The binder covered a partly acidic surface of helices and adjoining loops on the bromo domain of Bromodomain and WD repeat-containing protein 1. All structures and binding effects described here were predicted by computation, and none was measured experimentally.

Target sequence: YVESNWKKQCKELVNLIFQCEDSEPFRQPVDLVEYPDYRDIIDTPMDFGTVRETLDAGNYDSPLEFCKDIRLIFSNAKAYTPNKRSKIYSMTLRLSALFEEKMKKI

Starting minibinder, 63 residues: QESEEERRARLLRRMTERLQQRLYERHNGGPYDPGISLEQFSPEALREFRRRSRRIVRYLERQ

In silico complex, binder last:
């Protein structure tokens, strides 16, 4: 852990993620009309829009809290996706790799 | 499709529930579920929840 303005760095990372095409399915909550069984499988929905608002509200006390919410987005996508060869699953893997690479420097 | 009022209500619910989960697990040492009442939170977790939840409300009202 480098002593720095982690909130600014997390905001920059979220902005980068929103610019990535791979984030498109995760920018807002999963639509329960489109996926009516979603809450049968996923206990704690999370999305990058909610993370951004949480960060802007000052409601993360540590980079770890931020990181756990981002990782929750990815674990939810993997848990809900029945086909690991789907576009959604591949987008999740690529975005997760980018996130973990950038997160090492925070 | 979603009104700004509905969006704020959704964000408030999600942020406060996630905050409850983080604080419960940090201070009480067990897994959180939505059936857990605030009375089951430690005094420290409850004080922190009240302080941070007011901050969330204030932020969302300024949106």
């Amino acid at each position: 852990y480098v002593e720095s303005n982690w909130k600014k760095q997390c905001k920059e990372l979220v902005n980068l993620i929103f610019q990535c095409e791979d984030s498109e399915p995760f920018r807002q909550p999963v639509d329960l009309v489109e996926y009516p069984d979603y809450r049968d499988i996923i206990d704690t929905p999370m999305d990058f829009g909610t993370v951004r608002e949480t960060l802007d509200a000052g409601n993360y006390d540590s980079p770890l809290e931020f990181c756990k919410d981002i990782r929750l987005i990815f674990s939810n996508a993997k848990a809900y996706t029945p086909n690991k060869r789907s576009k959604i699953y591949s987008m999740t893997l690529r975005l997760s790799a980018l996130f973990e690479e950038k997160m090492k420097k925070i | 499709q979603e009104s700004e009022e509905e969006r704020r209500a959704r964000l408030l619910r999600r942020m406060t529930e996630r905050l409850q989960q983080r604080l419960y697990e940090r201070h009480n040492g067990g897994p959180y579920d939505p059936g857990i009442s605030l009375e089951q939170f430690s005094p420290e977790a409850l004080r922190e929840f009240r302080r941070r939840s007011r901050r969330i409300v204030r932020y969302l009202e300024r949106q």

Along the binder's first helix, L11 and M15 lay against target E53, with M15 also reaching target T54. Arginines on either side formed salt bridges: R7 with target E53, R14 with target D47, R18 with target D69, and R22 with target E65 and D69. From the second helix, R52 and I56 met target N59, while Y59 hydrogen-bonded to target E53. Each step introduced mutations into the baseline, the best binder up to that point.

In step 1, predicted binding after E17->P and E39->S was far weaker. Neither glutamate had made steady contact with the target, and the mutant could not be placed reliably. Position 39 lay in a loop, but position 17 lay within the first helix, where proline would break backbone hydrogen bonding. A distorted helix was the likeliest cause, although the mutations were not tested separately. Both were discarded.

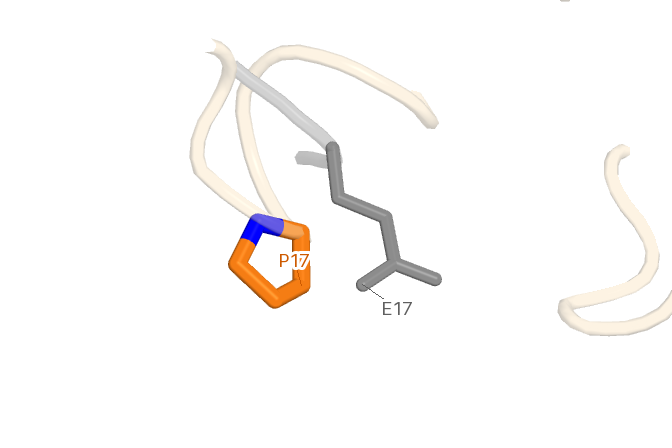
Binder E17->P, with the old binder overlaid on the new pose, the old side chain gray and the new one orange; target residues, blue in other close-ups, were too distant to draw. In every panel, a dashed line is a polar contact in that particular model; the text counts only contacts that most of the models share.

Step 2 compared T16->S and Y59->H with the baseline, and modelled binding was stronger. On the second helix, histidine preserved the tyrosine's hydrogen bond to target E53 and its packing against target D56 and A57. Position 16, on the first helix, had no lasting contact in either form, and binder R52 stopped packing against target D61. The smaller polar ring may have suited this acidic patch, but the contacts did not show which mutation helped. Both were kept.

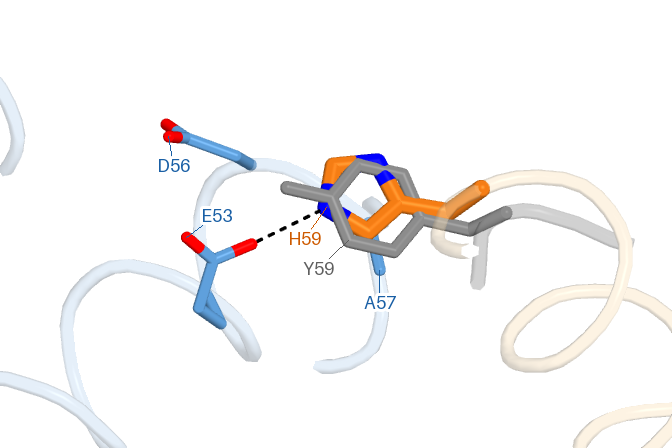
Binder Y59->H beside target E53, D56 and A57.

With L11->I, Q20->K and H59->Y swapped in at step 3, the design was predicted to bind far more weakly. L11 had rested on target T50 and E53, H59 had engaged target E53, D56 and A57, and Q20 had had no steady partner. No dependable pose emerged to show the new contacts. Because the starting interface had accommodated tyrosine, the reversion alone seemed an incomplete explanation, and isoleucine's branching near the backbone may have fitted poorly. The baseline was unchanged.

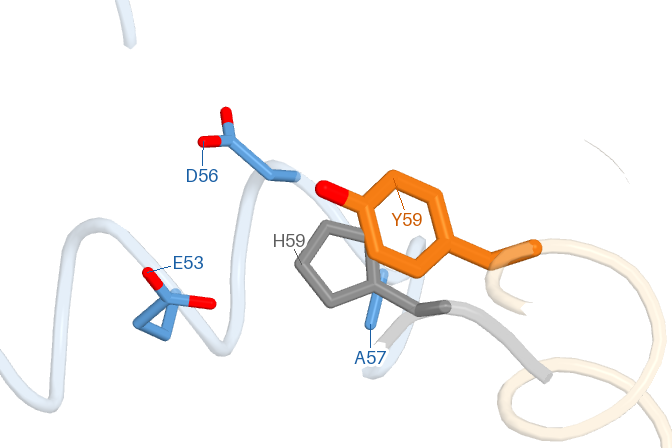
Binder H59->Y with target E53, D56 and A57.

In step 4, computed binding after L11->H, R14->T and H59->N was about the same. H11 lay against target P29 and G49 instead of T50 and E53. T14 lacked the arginine's salt bridge to target D47 but packed against target M46 and T50. The new asparagine still touched target D56 and A57, without the hydrogen bond to E53. Binder R8 also replaced R7 as the salt-bridge partner of target E53. Gains apparently offset losses, and the mutations were not adopted.

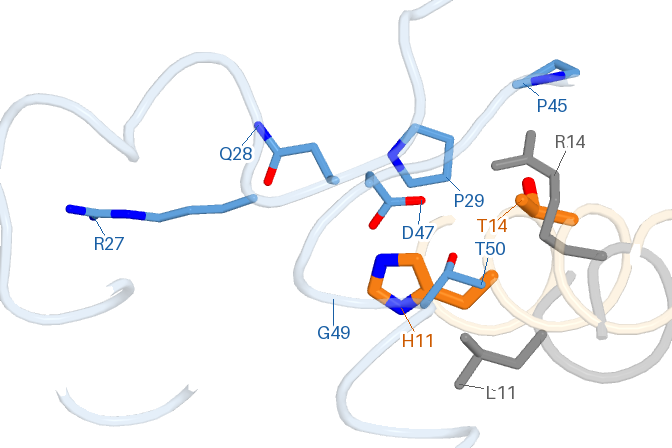
Binder R14->T and L11->H among target residues including P29, D47, G49 and T50.

Step 5 set Q20->L, D33->R and I36->V against the baseline, and predicted binding was slightly stronger. None of these positions held a steady target contact before or after, so the interface offered no explanation. Leucine may have stabilized the first helix, though the two loop mutations could equally have contributed. All three were carried forward.

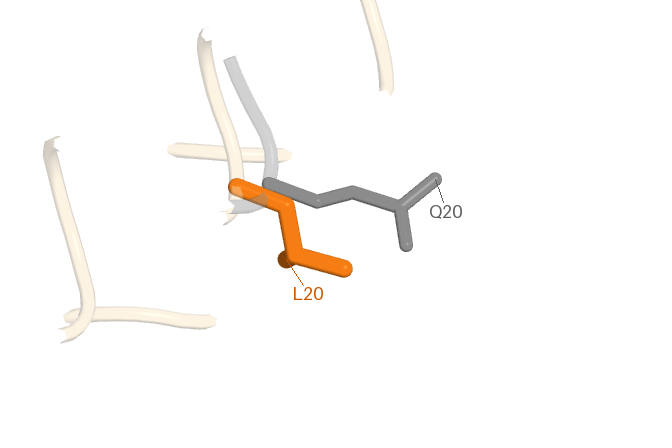
Binder Q20->L, with no target residue near enough to draw.

Swapping in M15->T at step 6 produced a far weaker binder in the prediction. Methionine had extended from the first helix onto target E53 and T54, whereas the threonine variant had no reliable placement. This lone mutation suggested that a short, polar side chain could not supply the nonpolar packing needed there. Methionine was retained.

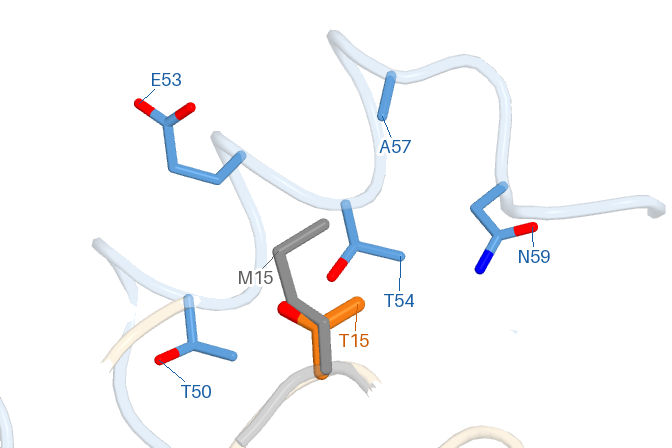
Binder M15->T near target T50, E53, T54, A57 and N59.

In step 7, modelled binding after R55->N was stronger. The arginine, on the second helix, had hydrogen-bonded to the backbone of target G58, while asparagine made no persistent contact. That bond was evidently dispensable, perhaps because holding a long, charged side chain in place cost more than it returned. The mutation joined the baseline.

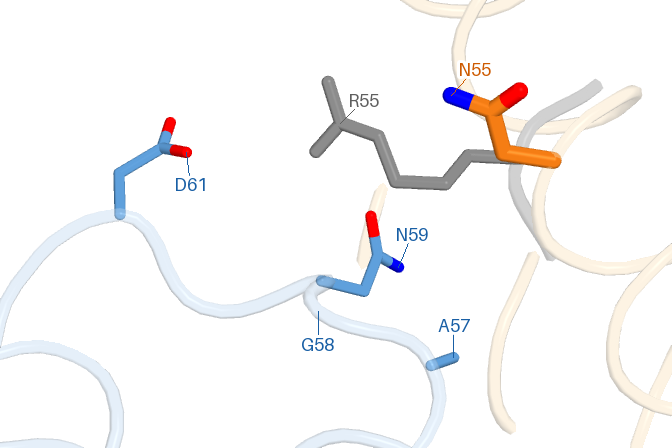
Binder R55->N near target A57, G58, N59 and D61.

Step 8 compared Q40->N with the baseline, and predicted binding was roughly equivalent. Neither amide engaged the target steadily from this loop. Shifts elsewhere, including binder L11 gaining contact with target T50 and binder R22 losing its salt bridge to target E65, had little net effect. Glutamine stayed.

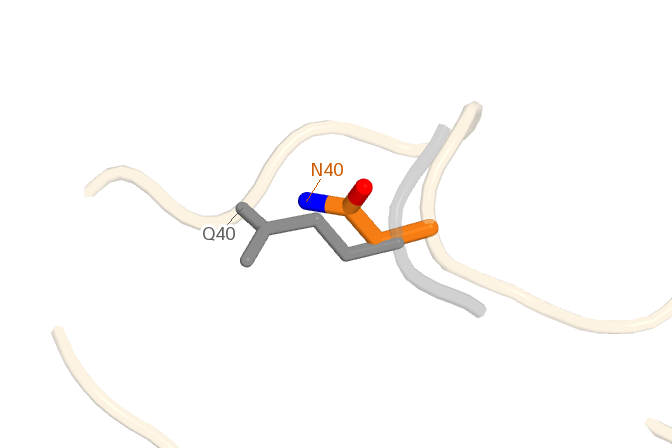
Binder Q40->N, with no target residue within drawing range.

With E4->P, S53->V and V57->E introduced at step 9, the design was expected to bind more strongly. None of these helical positions had a steady target partner in either form. Binder L11 gained packing against target T50, and binder P34 lost it against target D43, leaving the cause unclear. Unlike the proline at position 17, this one sat near the start of the helix, where proline is generally tolerated. All three were kept.

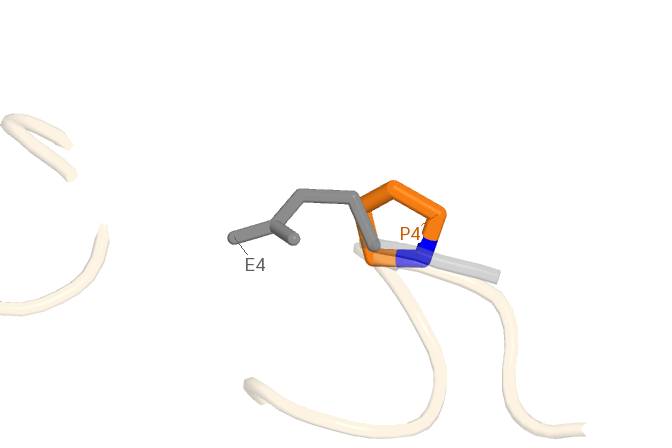
Binder E4->P, with no target residue close enough to show.

In step 10, computed binding after H27->E and R47->A was slightly stronger. These positions, on the first and second helices respectively, lacked stable target contacts before and after, and binder R26 lost a salt bridge to target D61. The small benefit was presumably indirect. Both mutations entered the baseline.

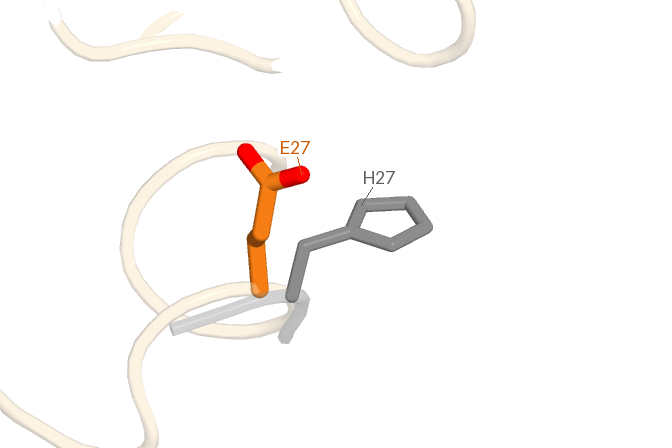
Binder H27->E, with no target residue near enough to appear.

Step 11 set L11->S against the baseline, and predicted binding was far weaker. Serine hydrogen-bonded to target E53 but gave up leucine's packing against target T50 and E53. Nearby, binder R7 and R14 lost their salt bridges, and binder R10 left target P29. New polar contacts from binder R14 and R52 did not compensate. Since histidine had been tolerated at position 11, albeit alongside other mutations, the site seemed to need suitably shaped bulk more than strict hydrophobicity. Leucine remained.

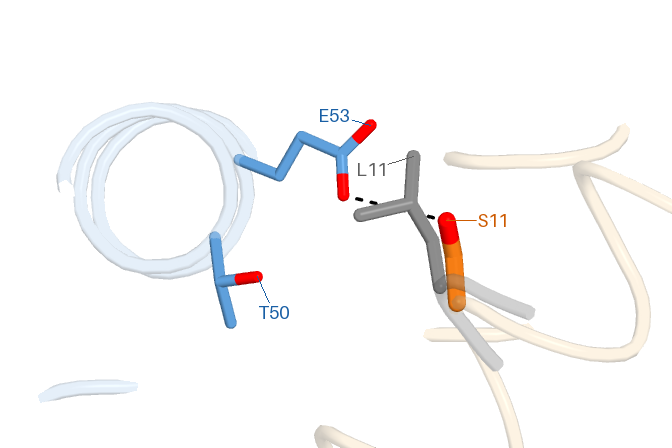
Binder L11->S beside target T50 and E53.

Swapping in M15->I, S16->A and R33->P at step 12 left modelled binding much like that of the baseline. Isoleucine reproduced methionine's packing against target E53 and T54, although binder L11 lost touch with target T50. Positions 16 and 33 still had no steady partners. Isoleucine and threonine both branch near the backbone, so the loss in step 6 more probably reflected threonine's polarity or smaller size. These mutations were not carried forward.

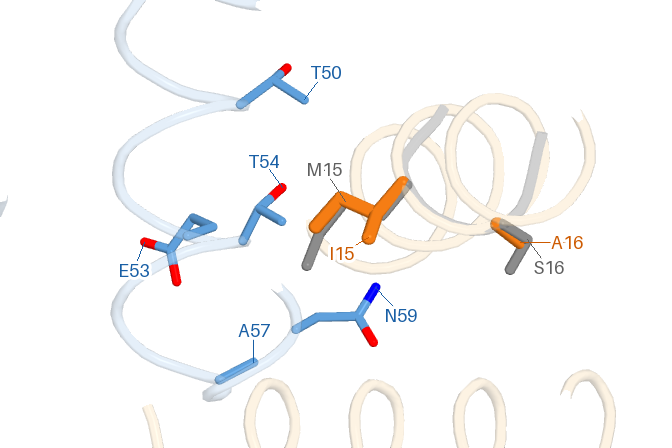
Binder M15->I and S16->A with target T50, E53, T54, A57 and N59.

In step 13, predicted binding after R7->A and R18->W was far weaker. On the first helix, R7 had paired with target E53, and R18 had lain against target M46 while pairing with target D69. The mutant's position on the target was uncertain. Lost charge pairing, the bulk of tryptophan or both could have been responsible. The arginines were retained.

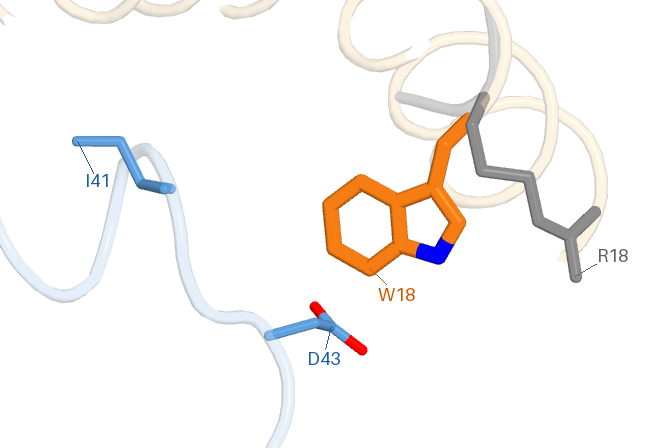
Binder R18->W, with the old binder overlaid on the new pose and target I41 and D43 drawn.

Step 14 compared R14->A, G30->Q and R58->E with the baseline, and computed binding was stronger. R14 had contacted target P29 and T50 and formed a salt bridge with target D47, whereas alanine only grazed T50. Loop position 30 and second-helix position 58 made no lasting contact in either form. As in step 4, the bridge to D47 appeared expendable, but the contacts did not account for the gain. All three were kept.

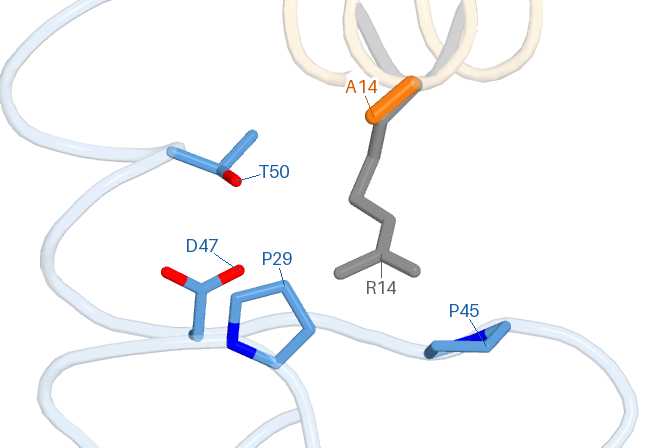
Binder R14->A with target P29, P45, D47 and T50.

The design from step 14 was the best overall and was predicted to bind far more strongly than the starting one.

Final sequence: QESPEERRARLLRAMSERLLQRLYERENGQPYRPGVSLEQFSPEALAEFRRRVRNIEEHLERQ

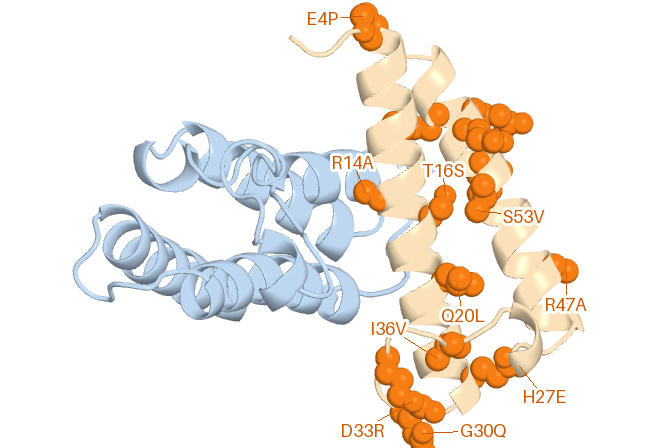
The whole final complex, with the target pale blue, the binder pale orange and side chains that differed from the start shown as orange spheres.

The predictions favored substantial packing side chains at binder positions 11 and 15, over target T50, E53 and T54: leucine at 11, and methionine or isoleucine at 15. Around them, the best design kept R7, R18 and R22 paired with target E53, D69 and E65, and R52 engaged with target N59 and D61, although no step isolated these arginines. At binder position 59 it carried histidine, a compact ring that both packed and hydrogen-bonded to target E53. Arginine was unnecessary at binder position 14 and less favorable than asparagine at 55, and several gains came from positions without steady target contacts. The predictions disfavored small polar residues at 11 or 15 and, less certainly as to cause, proline in the middle of the first helix or the joint replacement of R7 and R18.